The target was a bacterial response regulator receiver domain, a type of module that acts as a phosphorylation switch in two-component signalling. The site combined a hydrophobic stretch of helix with neighbouring loops and a rim of charged residues.

Target sequence: MASVLVVDDEFGITEVLDALLTDAGHHVRRAINGRQALELVHEQRPDLILLDMMMPIMDGPTTLKAIRSDPQSASTPVILMSSLPPDKVVKMVDQAFESILTKPFRAKDAIEAINTALTGSA

The binder was a nanobody (VHH), starting from this sequence: EVQLVESGGGLVQPGGSLTLSCAASGFTVSDAVMAWYRQAPGKKRELVAGIFIDGDTVYMDSVKGRFTISRDNAKNSVYLQMNSLRAEDTAVYYCAATSKEITSGTYWGQGTLVTVSS

The two are predicted to dock like this:
Amino acid sequence: MASVLVVDDEFGITEVLDALLTDAGHHVRRAINGRQALELVHEQRPDLILLDMMMPIMDGPTTLKAIRSDPQSASTPVILMSSLPPDKVVKMVDQAFESILTKPFRAKDAIEAINTALTGSA
Amino acid sequence: EVQLVESGGGLVQPGGSLTLSCAASGFTVSDAVMAWYRQAPGKKRELVAGIFIDGDTVYMDSVKGRFTISRDNAKNSVYLQMNSLRAEDTAVYYCAATSKEITSGTYWGQGTLVTVSS
């Protein structure tokens, strides 16, 4: 069981992903942009962040940079989510992340990425 | 043009069953995360069930064991089998589709009313 923060502005993905992760035994919080995500991180550090790359107000790359700049969350594992190919996503960020989930993804791929990220960060 | 058309709602007695259908056009249902939502009067719209592109499903706790989401790729349709219906299941049920971050938002159907009353 882990505390997972899901950051995505797309309502349907966020709620369906929440249900998937809750069924897997995780505690899930949700944010619709990077600004809200940082507020939730300050309230309580999550064990893992799923971070969408393309969001209004504060996008994924900017949010990842802010997460890494805050000592409270600097080492928190982050999985990136995007519809773009992984080699393009890697060029959009210059901070560390665990993996990339390419949208649309399979439920099993999301669970495997989360389990790997939680194991590797321990 | 993306369209989602729900059908199958109606009046049913407690303990009864209904099957809701959602016919999709303008996209292929197996390429999207499909879901059923419901909204009772004066309440927030809430997720009922979802189906991922790999066929894995999720359900809200109160419907687990009673409702089943499924899809038929040949008919480009998604279904919600509702069994052991209760008065609390009374709501307008919406079909929804979400696919990728570059396509804005969630597509919603117009809804079909389910009333569970004795």
């Amino acid at each position: 069981m882990a505390s997972v923060l899901v950051v995505d502005d797309e309502f349907g993905i966020t709620e369906v992903l929440d249900a998937l992760l809750t069924d897997a035994g995780h505690h899930v919080r949700r944010a619709i942009n990077g600004r809200q995500a940082l507020e939730l991180v300050h309230e309580q550090r999550p064990d893992l962040i799923l971070l969408d790359m393309m969001m209004p107000i504060m996008d994924g790359p900017t949010t990842l940079k802010a997460i890494r700049s805050d000592p409270q969350s600097a080492s928190t594992p982050v999985i990136l989510m995007s519809s773009l190919p992984p080699d393009k996503v890697v060029k959009m960020v210059d901070q560390a992340f665990e993996s990339i989930l390419t949208k649309p993804f399979r439920a099993k791929d999301a669970i495997e990425a989360i389990n790997t990220a939680l194991t590797g960060s321990a | 043009e993306v369209q989602l058309v729900e059908s199958g709602g109606g009046l049913v007695q407690p303990g009864g069953s209904l099957t809701l259908s959602c016919a999709a056009s303008g996209f292929t249902v197996s390429d999207a995360v499909m879901a059923w939502y419901r909204q009772a009067p004066g309440k927030k719209r809430e997720l009922v069930a979802g189906i991922f592109i790999d066929g894995d499903t999720v359900y809200m706790d109160s419907v687990k064991g009673r409702f089943t989401i499924s899809r038929d790729n040949a008919k480009n349709s998604v279904y919600l089998q509702m069994n052991s219906l209760r008065a609390e299941d009374t709501a307008v049920y919406y079909c929804a589709a979400t696919s990728k971050e570059i396509t804005s938002g969630t597509y919603w159907g117009q809804g079909t009313l389910v009333t569970v009353s004795s």

Numbering runs sequentially along each chain, without an antibody scheme. Every structure and every verdict on binding here was computed rather than measured.

In the starting model, the binder's CDR2 loop laid F52, I53 and V58 across target V16, A19, L20 and the stretch from P104 to A107, with binder D54 alongside. V33 in CDR1, T98 in CDR3 and several framework residues added further contacts. Each candidate was compared with the best design so far, called the working design.

## Candidate 1: I53L+T98L

The predicted affinity conferred by I53L+T98L exceeded that of the starting design. In CDR2, leucine 53 lay against the same target residues as isoleucine had: P104, F105 and R106. In CDR3, threonine 98 had reached only target I13, whereas leucine also met G12 and V16. A longer, nonpolar side chain plausibly covered this helix better, although neither swap was tested alone. Both were carried forward into the working design.

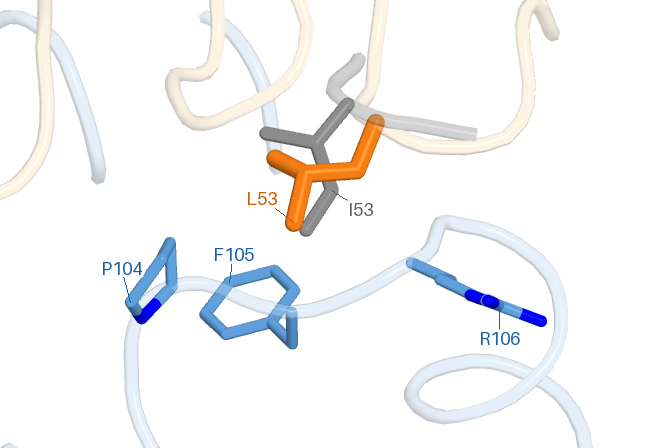
The I53L swap beside target P104, F105 and R106, with the old side chain gray, the new one orange and target residues blue. These views use one predicted model apiece and draw its polar contacts as dashes; some don't hold up in repeat predictions, and the text doesn't count them.

## Candidate 2: V33F+D54N

For V33F+D54N, the model indicated severely impaired binding. Binder V33 had rested on target V16, while D54 had hydrogen-bonded to the backbone of target A107 and K108. The variant could not be placed reliably, so its contacts were unknown. Phenylalanine may have been too bulky, or neutral asparagine a poorer partner for those backbone groups.

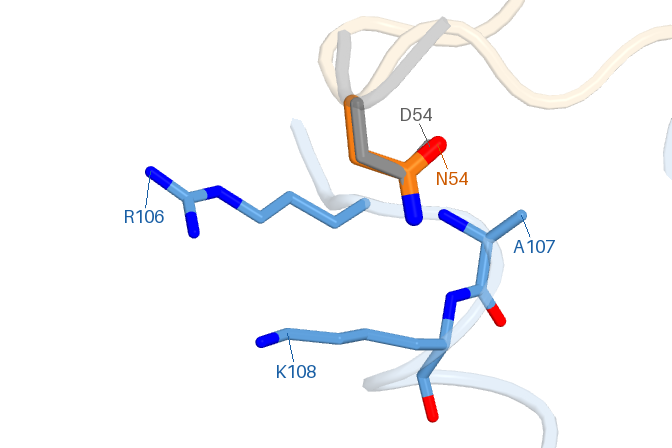
D54N overlaid on the working design's pose, near target R106, A107 and K108.

## Candidate 3: D54F+D56Y

The D54F+D56Y variant's computed affinity decreased sharply. Both swaps sat in CDR2. Tyrosine 56 kept the contact with target A107 and added L20, but phenylalanine 54 touched only target R106, losing the hydrogen bonds to A107 and K108. Backbone NH groups at the start of a helix are natural partners for aspartate, and extra aromatic surface probably could not replace that pairing.

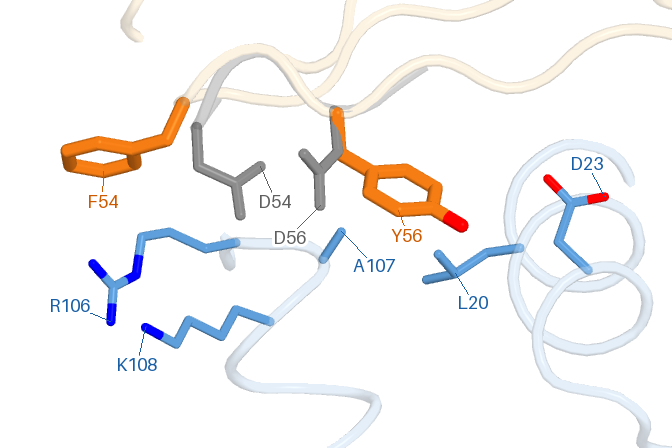
D54F+D56Y with target L20, D23, R106, A107 and K108.

## Candidate 4: D54S+E101K

Once D54S+E101K was in the sequence, expected affinity was far lower. No dependable bound arrangement emerged. Serine can form hydrogen bonds, but lacks the reach and charge that binder D54 had offered the target backbone. E101 in CDR3 had made no lasting contact, which left position 54 the likelier cause, though the charge reversal could also have mattered.

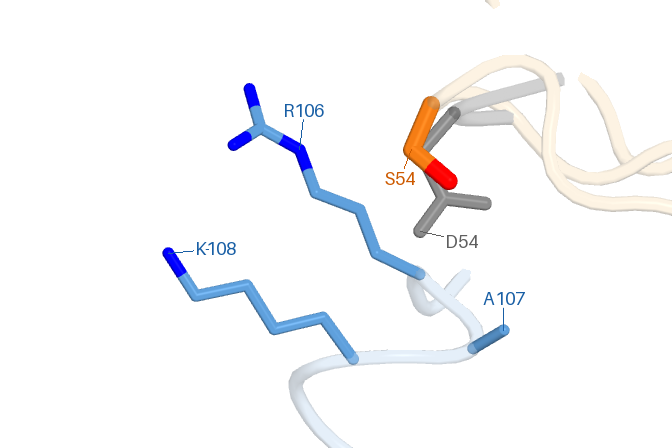
D54S beside target R106, A107 and K108.

## Candidate 5: F52R+I102R

The modelled affinity conferred by F52R+I102R trailed that of the working design by a wide margin. Binder F52 had nestled among target V16, L20 and A107, while I102 in CDR3 had only grazed target M54. The variant's placement was uncertain, but pushing charged arginine into the greasy patch around position 52 would probably carry a heavy cost in lost hydration.

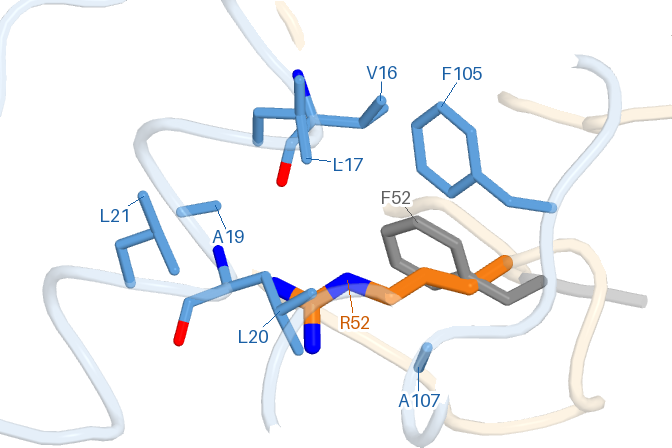
F52R overlaid on the working design's pose, among target residues including V16, L20, F105 and A107.

## Candidate 6: V58M+S104K

The prediction for V58M+S104K was greatly impaired binding. Binder V58 had sat against A19 and L20 on the target helix, and S104 in CDR3 had no regular partner. With no trustworthy complex to inspect, the cause stayed open. Long, flexible methionine might have fitted poorly where compact valine had been, or the added lysine might have disturbed CDR3.

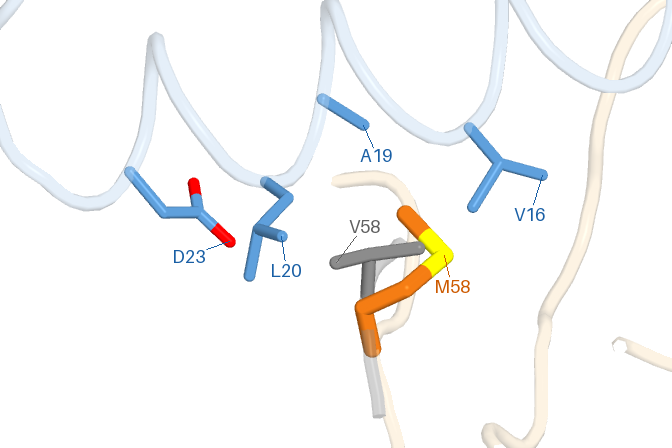
V58M facing target V16, A19, L20 and D23.

## Candidate 7: F52I+S99T

The F52I+S99T variant's predicted affinity fell steeply. Isoleucine 52 retained target V16, L20 and A107 and added R106, while threonine 99, like serine, only brushed target E10. Elsewhere, binder L98 lost target V16, and binder K100 gained salt bridges to target D9 and D52 and a hydrogen bond to the M54 backbone. These contacts did not readily explain so large a drop. Perhaps a branched side chain filled the space less snugly than a flat ring.

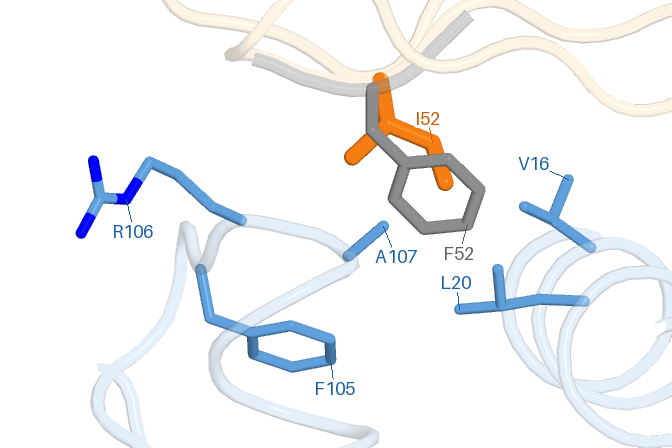
F52I among target V16, L20, F105, R106 and A107.

## Candidate 8: S104K+G105N

With S104K+G105N in CDR3, computed affinity was essentially unchanged. Unlike serine, lysine 104 formed salt bridges with target D8, D9 and D52, and both touched M54 and hydrogen-bonded to its backbone. Asparagine 105 lost glycine's faint contact with target E10, which instead bonded to the backbone of binder S99.

The cost of stripping water from charges, plus repulsion from nearby target K103, may have cancelled the gains. The working design stayed as it was. Tolerance of S104K here also pointed toward V58M as the trouble in candidate 6.

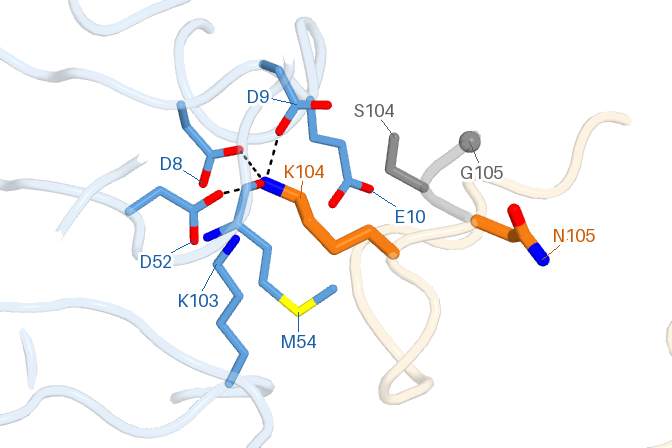
S104K+G105N near target D8, D9, E10, D52, M54 and K103.

## Candidate 9: L53N+V58T

L53N+V58T conferred a predicted affinity far below the working design's. Binder L53 had covered target P104, F105 and R106, and V58 had covered target A19 and L20. Both swaps brought polar groups to largely nonpolar contacts, a plausible reason why no convincing complex appeared. Their separate effects could not be told apart.

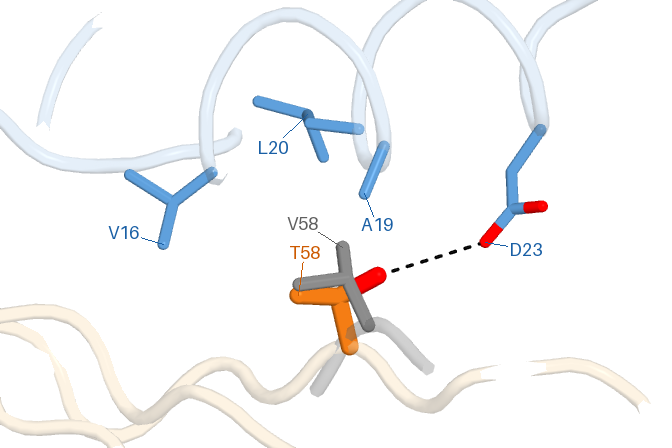
V58T facing target V16, A19, L20 and D23.

## Candidate 10: V33I+E101Q

For V33I+E101Q, the model indicated improved binding. In CDR1, valine 33 had contacted target V16, whereas the larger isoleucine leaned on F105. In CDR3, glutamine 101 settled against target P104, where glutamate had made no stable contact. Both now engaged the same target loop, and shedding a charge may have eased the approach to its nonpolar surface. The pair shared the credit and joined I53L+T98L in the working design.

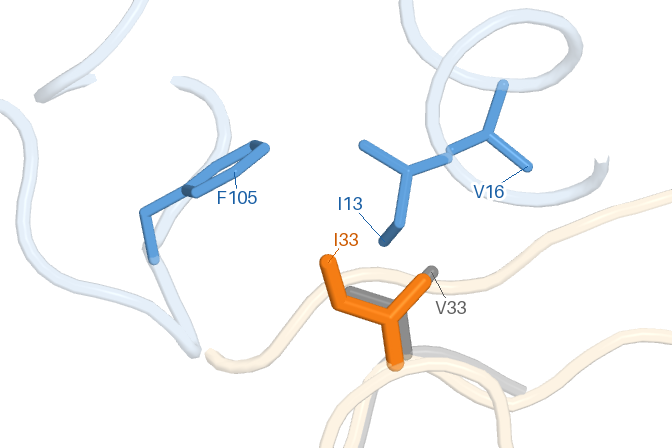
V33I with target I13, V16 and F105.

## Candidate 11: F52N+L53P

The F52N+L53P variant's expected affinity decreased drastically. In the updated working design, binder F52 touched target F105 as well as V16, L20 and A107, and L53 lay along target P104 to R106. The model found no reliable way to seat the variant. Asparagine removed a large hydrophobic surface, and proline may also have distorted the CDR2 backbone.

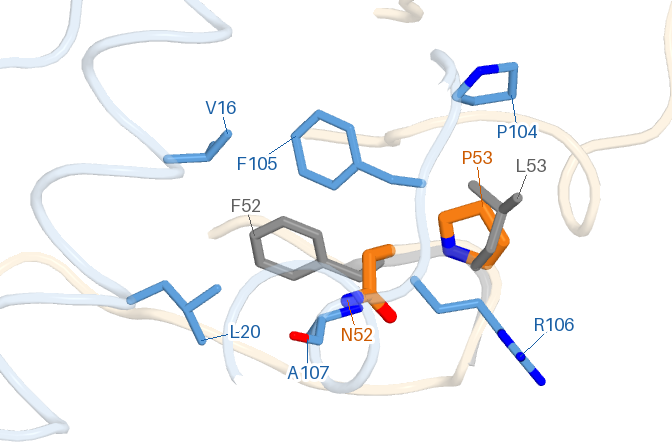
F52N+L53P overlaid on the working design's pose, with target V16, L20 and P104 to A107.

## Candidate 12: L53M+D54T

Once L53M+D54T was in place, predicted affinity was much lower. The binding geometry was too uncertain to show whether methionine kept leucine's hold on target P104 to R106, or threonine kept aspartate's backbone hydrogen bonds. Candidates carrying asparagine, phenylalanine, serine or threonine at binder position 54 had all fared badly. Each had a second swap, but together they suggested a need for aspartate.

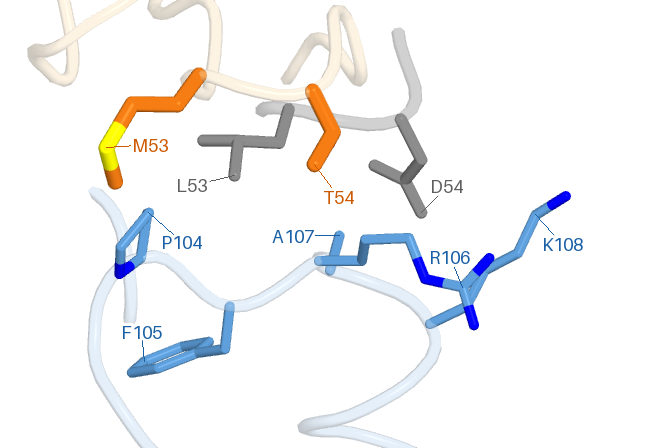
L53M+D54T along target P104, F105, R106, A107 and K108.

## Candidate 13: S99R+K100L

The computed affinity conferred by S99R+K100L trailed that of the working design. In CDR3, serine 99 had rested on target P104. Arginine instead reached target E10, I13 and K103, forming salt bridges with E10 and D52. Leucine 100 lost lysine's light touch on target P104. Meanwhile, binder Y37 gained target F11 and binder L53 lost target R106. The lost loop contacts and repulsion from target K103 may have outweighed the new salt bridges.

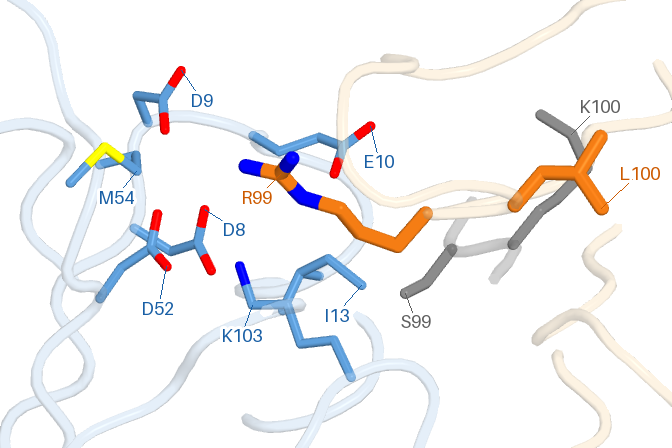
S99R+K100L near target residues including E10, I13, D52 and K103.

## Candidate 14: D31A+Y59V

The prediction for D31A+Y59V was practically unaltered binding. Alanine 31 in CDR1 skimmed target P104 just as aspartate had, and valine 59 in CDR2 lost tyrosine's marginal contact with target A19. The backbone of binder S99 picked up a hydrogen bond to target E10. Both swapped positions seemed peripheral, and neither change was kept.

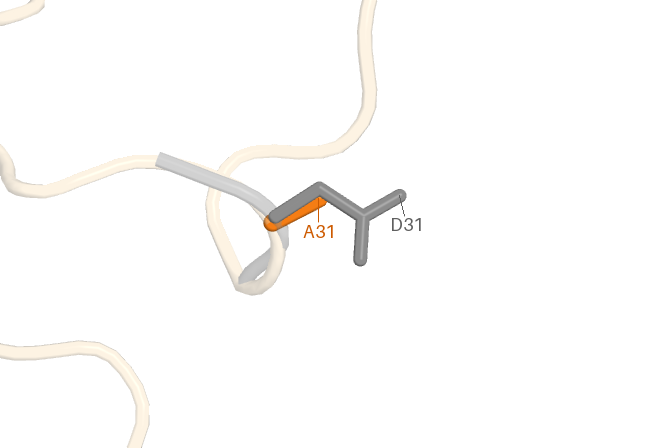
D31A, with no target residue close enough to be drawn.

## Candidate 15: F52M+K100I

The F52M+K100I variant's modelled affinity decreased. Methionine 52 held on to target V16, F105 and A107 but no longer reached L20. Isoleucine 100, like lysine, only grazed target P104, which gained a contact from binder I33. Hydrophobicity alone appeared insufficient at position 52, although a cost from K100I could not be excluded.

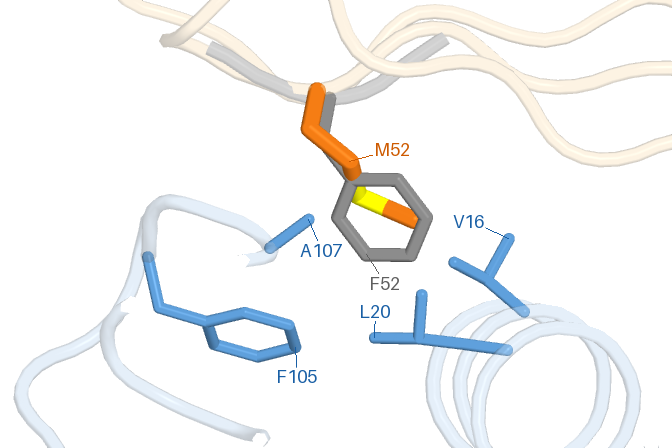
F52M among target V16, L20, F105 and A107.

## Candidate 16: F52M+G105D

With F52M+G105D in the sequence, expected affinity was far lower. Methionine again missed target L20. Binder G105 had hydrogen-bonded through its backbone to target E10, while aspartate made no lasting contact. The framework contacts shifted too: Y37 traded its hydrogen bond to target E15 for packing and a backbone bond at G12, and the backbone of binder L47 bonded to E15 instead.

The drop was larger than with F52M+K100I, suggesting an added penalty from G105D. Since a candidate with asparagine there had been tolerated, negative charge near the target's acidic residues was a likelier cause than the loss of glycine itself.

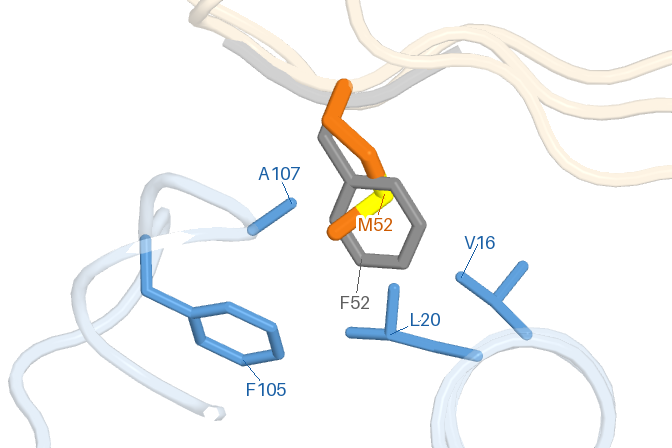
F52M in this candidate, beside target V16, L20, F105 and A107.

## Candidate 17: F52Y+S104N

The predicted affinity conferred by F52Y+S104N fell short of the working design's. Tyrosine 52 preserved all of phenylalanine's contacts and added a hydrogen bond to the backbone of target V16. Asparagine 104 lost serine's slight contact with target E10, and binder L98 gained target I13. The contacts offered no clear explanation, though burying a hydroxyl may have cost more than its hydrogen bond returned.

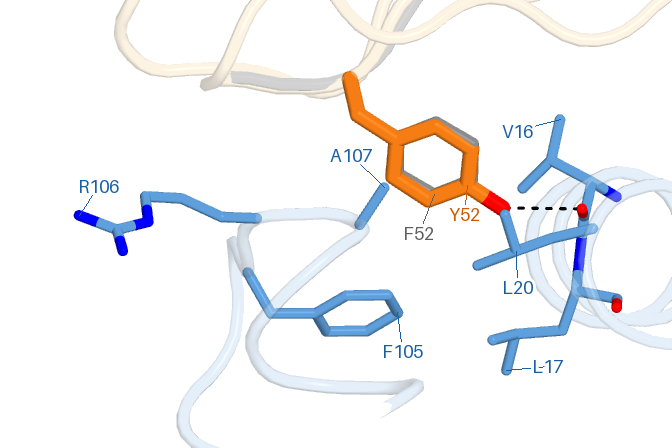
F52Y among target V16, L17, L20, F105, R106 and A107.

## What this target wants from a binder

The best design overall was candidate 10, carrying V33I+I53L+T98L+E101Q. Its interface was modelled with confidence, and its predicted binding was far better than the start's.

Final sequence: EVQLVESGGGLVQPGGSLTLSCAASGFTVSDAIMAWYRQAPGKKRELVAGIFLDGDTVYMDSVKGRFTISRDNAKNSVYLQMNSLRAEDTAVYYCAALSKQITSGTYWGQGTLVTVSS

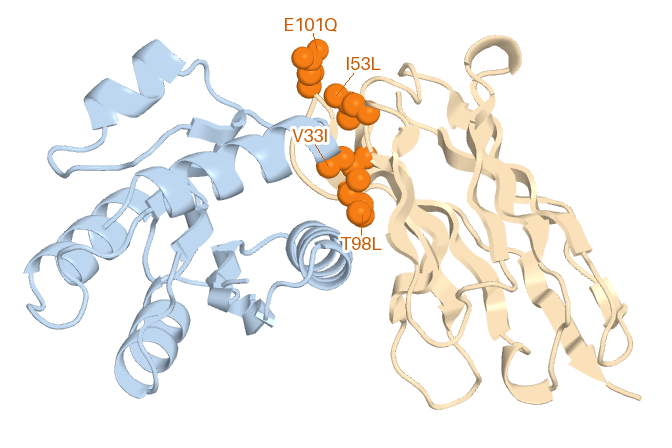
The whole final complex, with the target pale blue, the binder pale orange and the side chains that differ from the start as orange spheres.

The predictions favored an interface built around CDR2. That meant phenylalanine at binder position 52 to span target V16, L20, F105 and A107, and aspartate at 54 to meet the backbone of target A107 and K108. Nonpolar leucine at 53 and compact valine at 58 flanked them.

Around this core, they favored isoleucine at binder position 33 against target F105, leucine at 98 against the helix, and neutral glutamine at 101 against target P104, though each arrived as part of a pair. Binder Y37, K64 and the G105 backbone supplied polar links to target E15, D23 and E10, respectively.

The predictions argued against replacing binder F52 or D54, even with close relatives, and more tentatively against polar residues at 53 or 58, a longer side chain at 58, and negative charge at 105. Extra salt bridges to the target's acidic patch never came with better computed binding. The favored designs kept the backbone hydrogen bonds and extended close-fitting nonpolar contact around them.